A tryptophan lies at one edge of the site considered here, beside a largely hydrophobic surface of β-strands with a few polar residues along its far margin. The target is an acyloxyacyl hydrolase from Shimia, possibly a single domain of it, and the minibinder meets it with two helices.

Target sequence: MKNFCMVCATLLFTSQASAQEVVVGLGFSDFSDGSALDAATLQLEYTATPFKSTERWDHHFGGILTVDNESDVFVGFGVLSRYSLQNDWFLEGSFRPGLFFEGVSLNDLGQTLEFRSALAVGRYVGESSAVSLELSHKSNGGLSSTNPGVNKLSLRYHHSF

Starting binder sequence: MSIIKPMIMFVEARRKTLKKKLEEDDHDHHDPGRSSMKRAMLAMADILLEVLREAEAEEEAAN

Here is the predicted structure of the unmutated complex.
Amino acid sequence: MKNFCMVCATLLFTSQASAQEVVVGLGFSDFSDGSALDAATLQLEYTATPFKSTERWDHHFGGILTVDNESDVFVGFGVLSRYSLQNDWFLEGSFRPGLFFEGVSLNDLGQTLEFRSALAVGRYVGESSAVSLELSHKSNGGLSSTNPGVNKLSLRYHHSF
Amino acid sequence: MSIIKPMIMFVEARRKTLKKKLEEDDHDHHDPGRSSMKRAMLAMADILLEVLREAEAEEEAAN
């Protein structure tokens, strides 16, 4: 039999070190009013290894980039917290302030500060894979308090490394 | 201080807003496809609340 202690140490190390993740998601926005169509959104996320962990919680810093059918771009960075459930399920909450950029025009540098809050339920489906469903909300953070904001439902795939 | 409580408040706010928008849709005879998406989001909010309530109870019992 090979070195059982080396295998155990490797397994313990990988099981204790919560991985970094890249996340890809597809989202669909709740229309406030008006015509528009599908605001289909592609989102990309990077999640760092946890900066704090407890028995059930892992807390991470993470960034997000979204692009939609209207060429709007959101770039945000903040924190997320994952709560371990039974049977490989998890909850995840996130709060990521960021900047909203309209289309291709760089002239609109009037920074629109937005705050993205989200809650997801997901499940690990492999050693390096998870899937999740996320409900998110973006708010203009008091710059336009009369706007109700935008809700989005997203399906996400997580790859840990 | 548990962060599950703010998460519950977030989901309840989304649920309230979605219900209000669906009532407006019923009044305005909107495209059924738009209402279906809001109903899907509302169902997701309900699932999230159920899971969050269980997690909250689990934390309180451990305390």

Nothing is measured in the laboratory: the structures are computed, and each outcome is a prediction model's rating of the interface. Each variant is built on and compared with the baseline, the best design up to that point. Substitutions are always in the binder, whose first helix includes positions 3 to 26 and whose second includes positions 34 to 59.

## Phe10→His and Arg14→Met

With Phe10→His and Arg14→Met, the modelled interface deteriorates sharply. Phe10 rests on target Ser117, Ala118, Leu119 and His137, whereas the smaller, more polar histidine offers only a hydrogen bond to Ser117. Met14 still lies against target Leu135 and His137 but loses arginine's hydrogen bond to Asn151. Either loss could contribute.

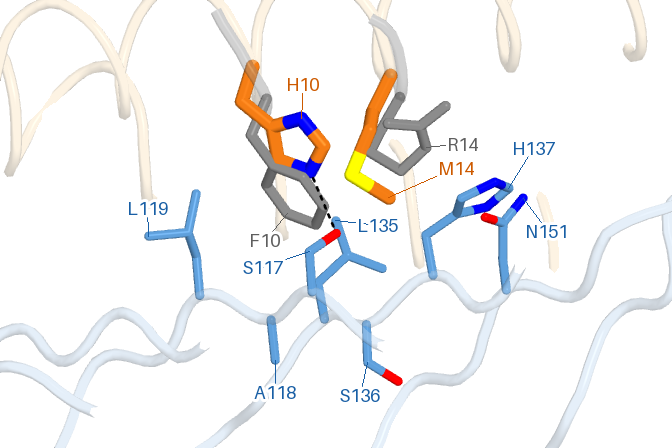
Phe10→His and Arg14→Met near target Ser117, Leu119, His137 and Asn151, with old side chains gray, new ones orange and target residues blue. The close-ups each come from a single predicted structure, whose polar contacts are dashed; a bond that most other predictions lack is treated as absent in the text.

## Lys21→Pro and Glu58→Met

Predicted affinity is essentially unchanged by Lys21→Pro and Glu58→Met. Proline gives up the salt bridge to target Asp30. Methionine replaces a salt bridge to target Arg56 and a hydrogen bond to Tyr83 with simple packing against both. These peripheral polar links seem dispensable, perhaps because water competes for them.

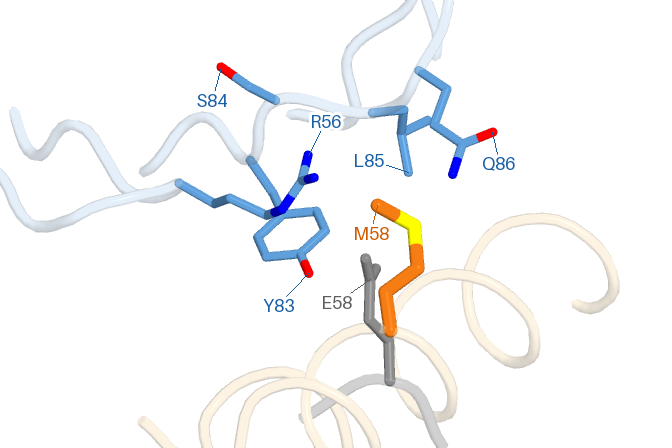
Glu58→Met beside target Arg56 and Tyr83.

## Phe10→Ser and Glu59→Pro

The variant carrying Phe10→Ser and Glu59→Pro is expected to be a much weaker binder. Serine only grazes target Ser117, vacating the patch that the phenyl ring covers. Proline loses the hydrogen bond to target Trp57 and may also disturb the end of the second helix.

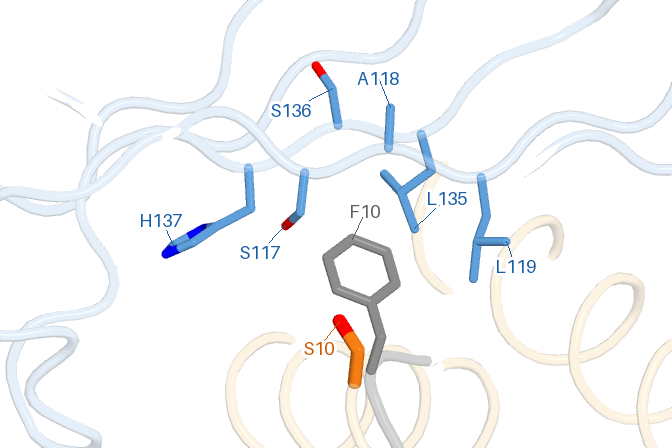
Phe10→Ser opposite target Ser117, Ala118, Leu119 and His137.

## Met41→Val and Glu58→Asp

Met41→Val with Glu58→Asp is far inferior by the score. The long, flexible Met41 reaches target Asp30, Leu135, Asn151, Lys152 and Leu153, while the short, branched valine reaches only Leu135. Since Asp58 preserves both of glutamate's polar links, the lost packing at position 41 is the likelier cause.

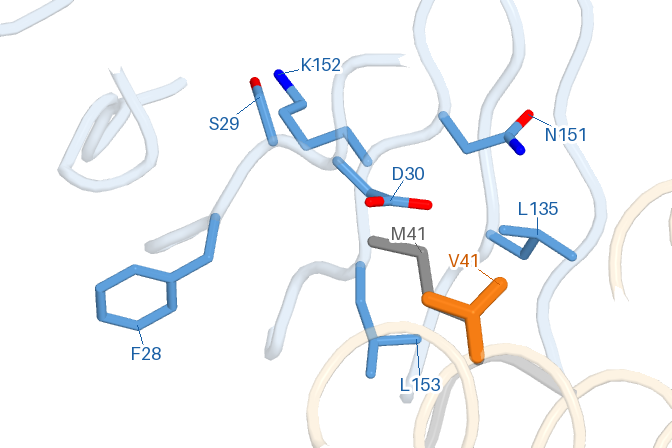
Met41→Val among target Asp30, Leu135, Asn151, Lys152 and Leu153.

## Arg14→Ile and Lys21→Arg

Arg14→Ile and Lys21→Arg leave the binder about as likely to bind, by the model. Isoleucine cannot hydrogen-bond to target Asn151, but it packs against that residue as well as Leu135 and His137. Arg21 keeps the salt bridge to target Asp30, touches Phe31 and hydrogen-bonds to the Gly149 backbone. These gains may offset a cost at position 14.

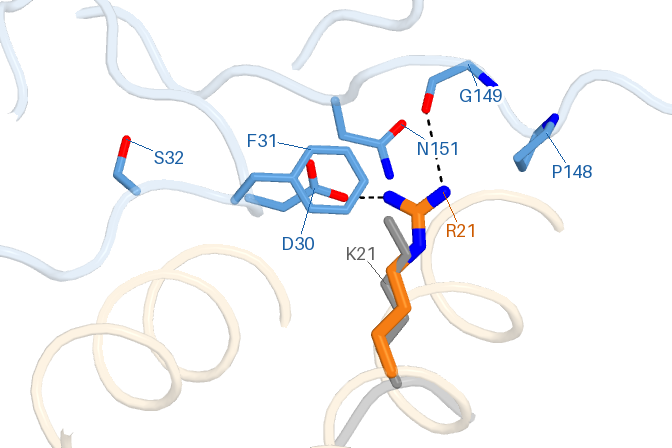
Lys21→Arg near target Asp30, Phe31 and Gly149.

## Lys38→Met and Glu59→Arg

Predicted affinity decreases steeply with Lys38→Met and Glu59→Arg. Met38 stays against target Asp30 without the charge to pair with it, and Arg59 finds no stable partner in place of target Trp57. Binder Met41 also slips off target Leu135 and Asn151, so the damage may extend into the hydrophobic centre.

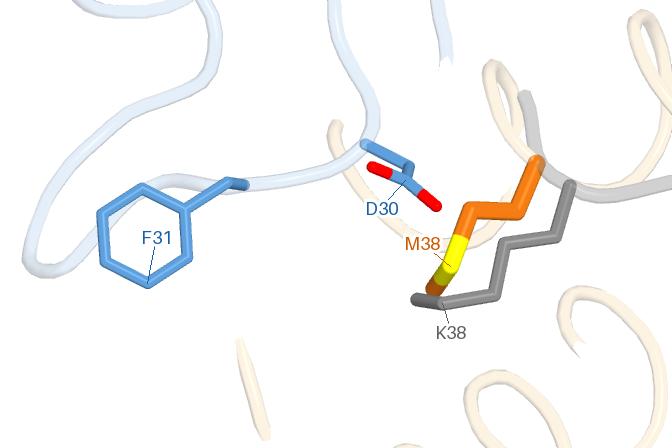
Lys38→Met beside target Asp30 and Phe31.

## Arg34→Phe and Ala40→Val

Combining Arg34→Phe with Ala40→Val makes the design far less likely to bind, by the model. Arginine lies on target Phe31 and hydrogen-bonds to the backbone of target Gly34; phenylalanine instead meets the polar Ser32 and Asp33. Position 40 only brushes target Leu153 in either form. Binder Met41 and Leu48 both lose target Leu135, which suggests that the second helix sits less well.

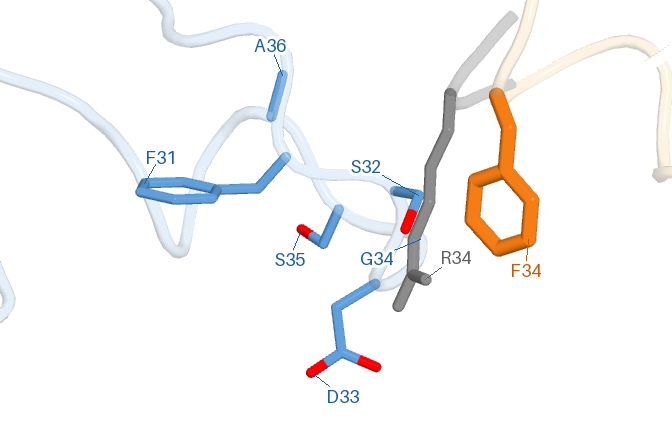
Arg34→Phe along the target loop from Phe31 to Gly34.

## Met7→Phe and Leu48→Trp

Met7→Phe together with Leu48→Trp is markedly inferior by the score. In the baseline, Met7 spans target Trp57 and Leu119, and Leu48 fits against Leu119, Ala120, Val121 and Leu135. The model cannot place the variant reliably, so its contacts are unknown. Crowding by the larger, rigid rings is plausible but unconfirmed.

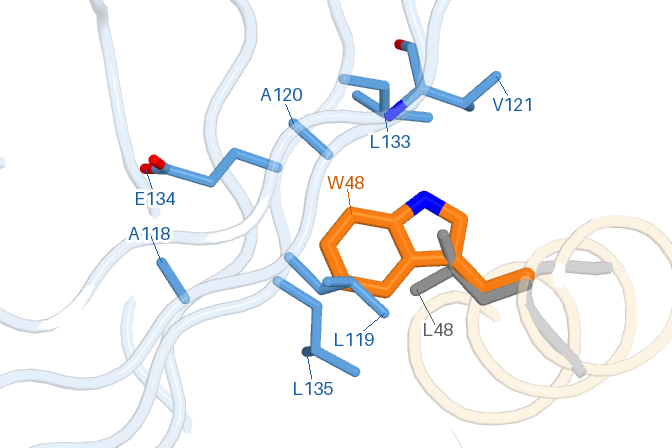
Leu48→Trp near target Leu119, Ala120, Val121 and Leu135, with the variant laid onto the baseline's pose.

## Thr17→Tyr and Glu59→Asp

The modelled interface holds steady under Thr17→Tyr and Glu59→Asp. Tyrosine reaches target Ser32, where threonine has no consistent contact. The shorter Asp59 loses the hydrogen bond to target Trp57 and only skims it and Tyr83. That bond therefore appears inessential, and the baseline is retained.

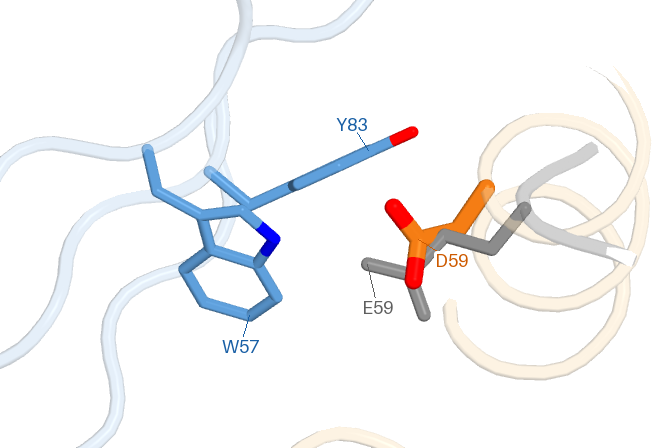
Glu59→Asp near target Trp57 and Tyr83.

## Ile4→Met and Phe10→Trp

With Ile4→Met and Phe10→Trp, predicted affinity increases. Ile4 touches only target Trp57, while methionine extends to Tyr83 and Leu91 as well. Trp10 keeps the phenylalanine contacts, adds target Leu135 and Ser136, and hydrogen-bonds to Ser117. An indole suits this mixed patch because it combines a broad nonpolar face with a hydrogen-bond donor.

The gain comes even though binder Arg14 and Glu58 lose their hydrogen bonds to target Asn151 and Tyr83, respectively. Neither substitution can be credited alone, and both enter the baseline.

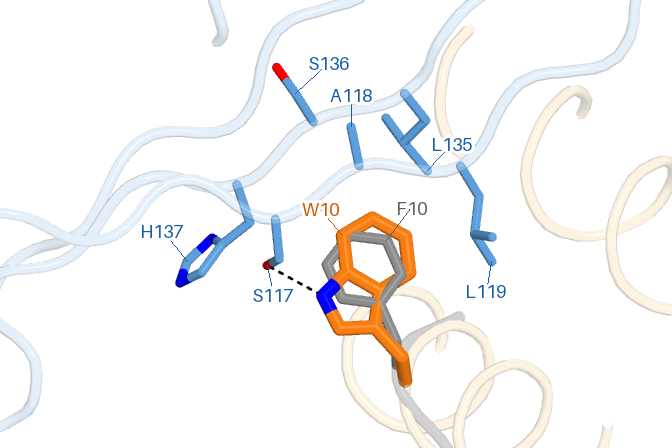
Phe10→Trp against target Ser117, Ala118, Leu119, Leu135, Ser136 and His137.

## Lys38→Arg and Val51→Leu

Lys38→Arg with Val51→Leu is level with the new baseline by the score. Arginine reproduces lysine's packing and salt bridge at target Asp30. Position 51 moves from target Leu85 to Leu91 and Val121, while binder Leu48 loses target Leu135. Hydrophobic contact seems to be redistributed without net benefit, and neither substitution is kept here.

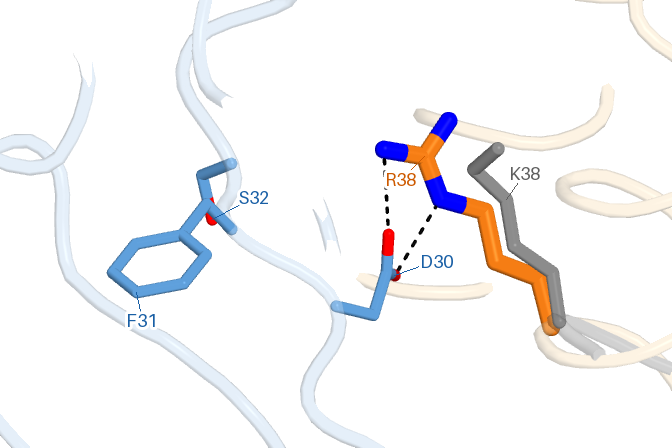
Lys38→Arg beside target Asp30 and Phe31.

## Trp10→Ile and Ala55→Met

The modelled interface deteriorates severely with Trp10→Ile and Ala55→Met. Of the indole's partners, isoleucine retains only target Leu119. Met55 leaves target Tyr83 for Leu85 and Trp89, and the binder shifts, taking its Met4 and Met7 off target Trp57. A lost anchor at position 10, added bulk at 55, or both could drive the movement.

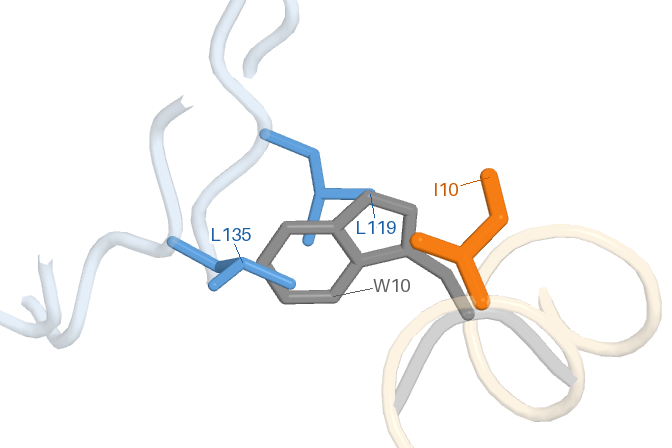
Trp10→Ile near target Leu119 and Leu135, with the old binder laid onto the new pose.

## Met7→Gly and Val11→Glu

Met7→Gly and Val11→Glu yield what is expected to be a weaker binder. Glycine loses target Trp57 and scarcely reaches Leu119. Glu11 presses on that leucine more than valine does, but brings a charge to a nonpolar surface. Binder Trp10 also loses target Ser117 and Ala118, suggesting that it depends on support from its neighbours.

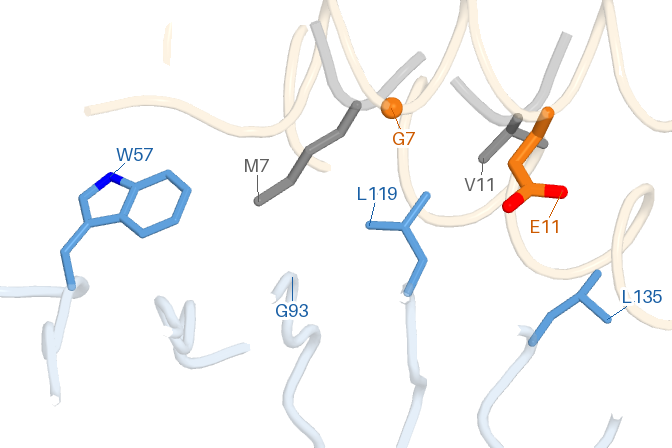
Met7→Gly and Val11→Glu near target Trp57 and Leu119.

## Leu18→Phe and Val51→Leu

The modelled interface improves with Leu18→Phe and Val51→Leu. Leu18 hardly reaches target Asp30 and Asn151, whereas the phenyl ring settles against Leu135 and Asn151. Leu51 again meets target Leu91 and Val121. Binder Arg14 now packs against target Leu135 and hydrogen-bonds to His137 and Asn151.

Because Val51→Leu brings no gain alongside Lys38→Arg, Phe18 is the likelier contributor, although it is never tested alone. Both substitutions are carried forward.

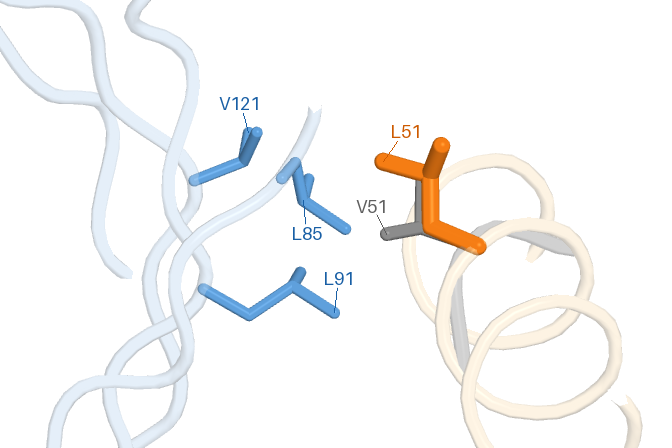
Val51→Leu among target Leu85, Leu91 and Val121.

## Arg14→Phe and Glu23→Ala

After Arg14→Phe and Glu23→Ala, the design is much less likely to bind, by the model. Position 23 has no stable target contact before or after, which points toward position 14. Phenylalanine touches target Leu135 and Asn151 but loses His137 and both hydrogen bonds. The pose shifts and binder Phe18 leaves target Leu135, possibly because the adjacent rings compete for space.

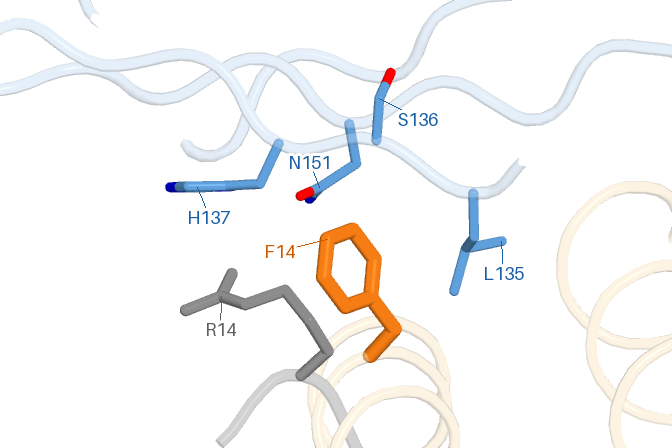
Arg14→Phe near target Leu135, His137 and Asn151.

## Asp26→Ala and Met44→Leu

Asp26→Ala and Met44→Leu have no clear effect on predicted affinity. Neither residue at position 26 engages the target. Leu44 keeps methionine's contacts with target Leu133 and Leu153 and adds Glu134 and Leu135, but binder Val11, Met37 and Leu48 each lose a leucine partner. Either aliphatic side chain appears adequate, and the baseline stands.

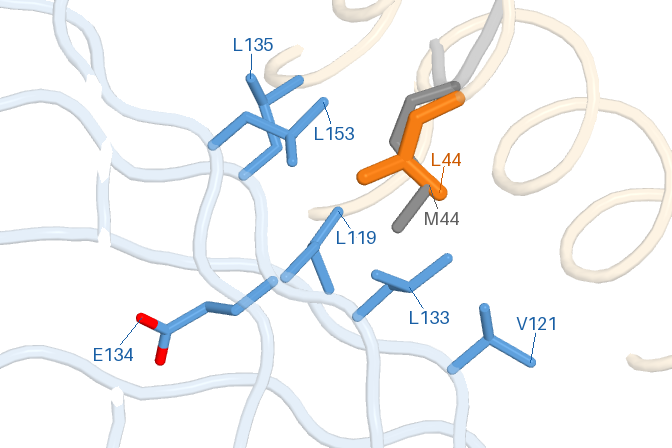
Met44→Leu against target Leu133, Glu134, Leu135 and Leu153.

## Arg14→Ser and Lys21→Pro

The pair Arg14→Ser and Lys21→Pro is inferior by the score. Serine is too short to keep arginine's contacts with target Leu135, His137 and Asn151, and proline again removes the salt bridge to Asp30. Since Pro21 is tolerated on the starting design, position 14 probably accounts for the decline.

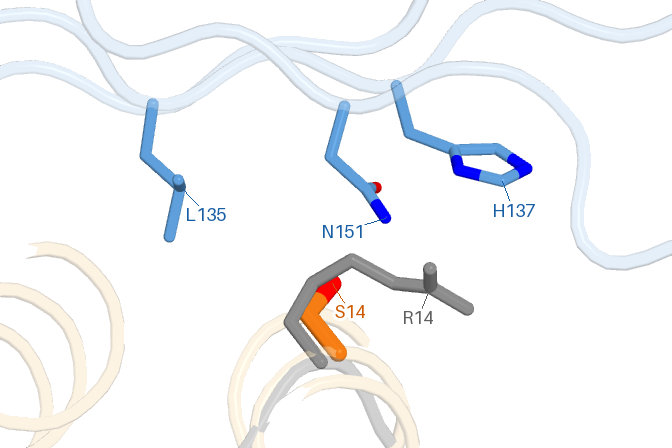
Arg14→Ser opposite target Leu135, His137 and Asn151.

## Ala45→Met and Leu52→His

Predicted affinity decreases greatly with Ala45→Met and Leu52→His. Met45 packs against target Leu135, which alanine only grazes, but the polar His52 largely loses leucine's contact with target Leu91. Binder Ile3 and Met7 also come off target Trp57. Crowding at position 45 and a poorer hydrophobic match at 52 are both plausible causes.

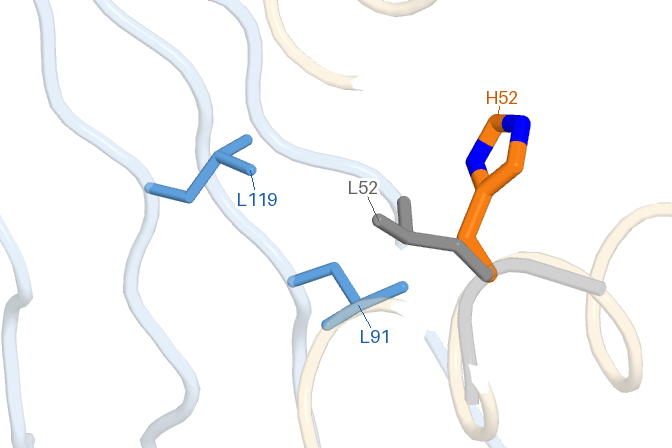
Leu52→His near target Leu91 and Leu119.

## Arg14→Asp and Leu52→Ile

Arg14→Asp with Leu52→Ile is expected to give a far weaker binder. Ile52 preserves the contact with target Leu91. Aspartate, short and negatively charged, only skirts target Leu135 and Asn151 and loses both of arginine's hydrogen bonds, making it the more probable cause. A regained salt bridge between binder Lys38 and target Asp30 does not compensate.

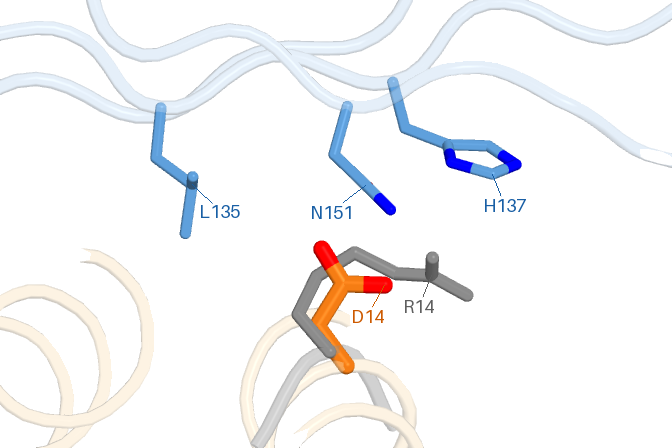
Arg14→Asp near target Leu135, His137 and Asn151.

## What the target asks of a binder

The best design carries Ile4→Met, Phe10→Trp, Leu18→Phe and Val51→Leu. It is superior to the start by the score, and its interface is predicted with confidence.

Final binder sequence: MSIMKPMIMWVEARRKTFKKKLEEDDHDHHDPGRSSMKRAMLAMADILLELLREAEAEEEAAN

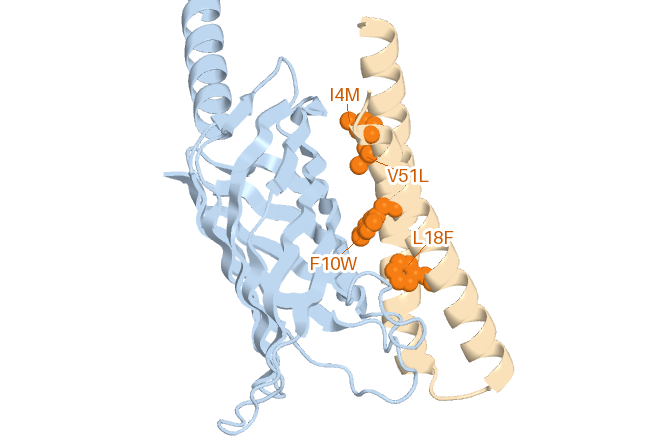
The final complex, with the target pale blue, the binder pale orange and side chains that differ from the start as orange spheres.

The predictions favor continuous hydrophobic coverage of the target's strands, with the caveat that every substitution is tested in a pair. On the binder's first helix, this means methionines at positions 4 and 7 by target Trp57, a large aromatic at 10, preferably tryptophan, over Ser117 to Leu119, and phenylalanine at 18 against Leu135 and Asn151. Position 14 is best served by arginine, which both packs and hydrogen-bonds around target His137 and Asn151, although isoleucine is tolerated alongside Arg21 on the starting design.

On the second helix, the model favors a far-reaching methionine at 41, methionine or leucine at 44, and leucines at 48, 51 and 52 over the target's leucines and Val121. The polar links from binder positions 21, 58 and 59 appear negotiable, while Arg34 and a positive charge at 38 are safer retained near the target's Asp30 loop.

The predictions argue against shrinking binder positions 7, 10 or 41, placing serine, aspartate or phenylalanine at 14, and putting polar residues at 11 or 52. Extra bulk at 7, 45, 48 or 55, where the existing side chains already meet the target, also appears only in variants that fare much worse.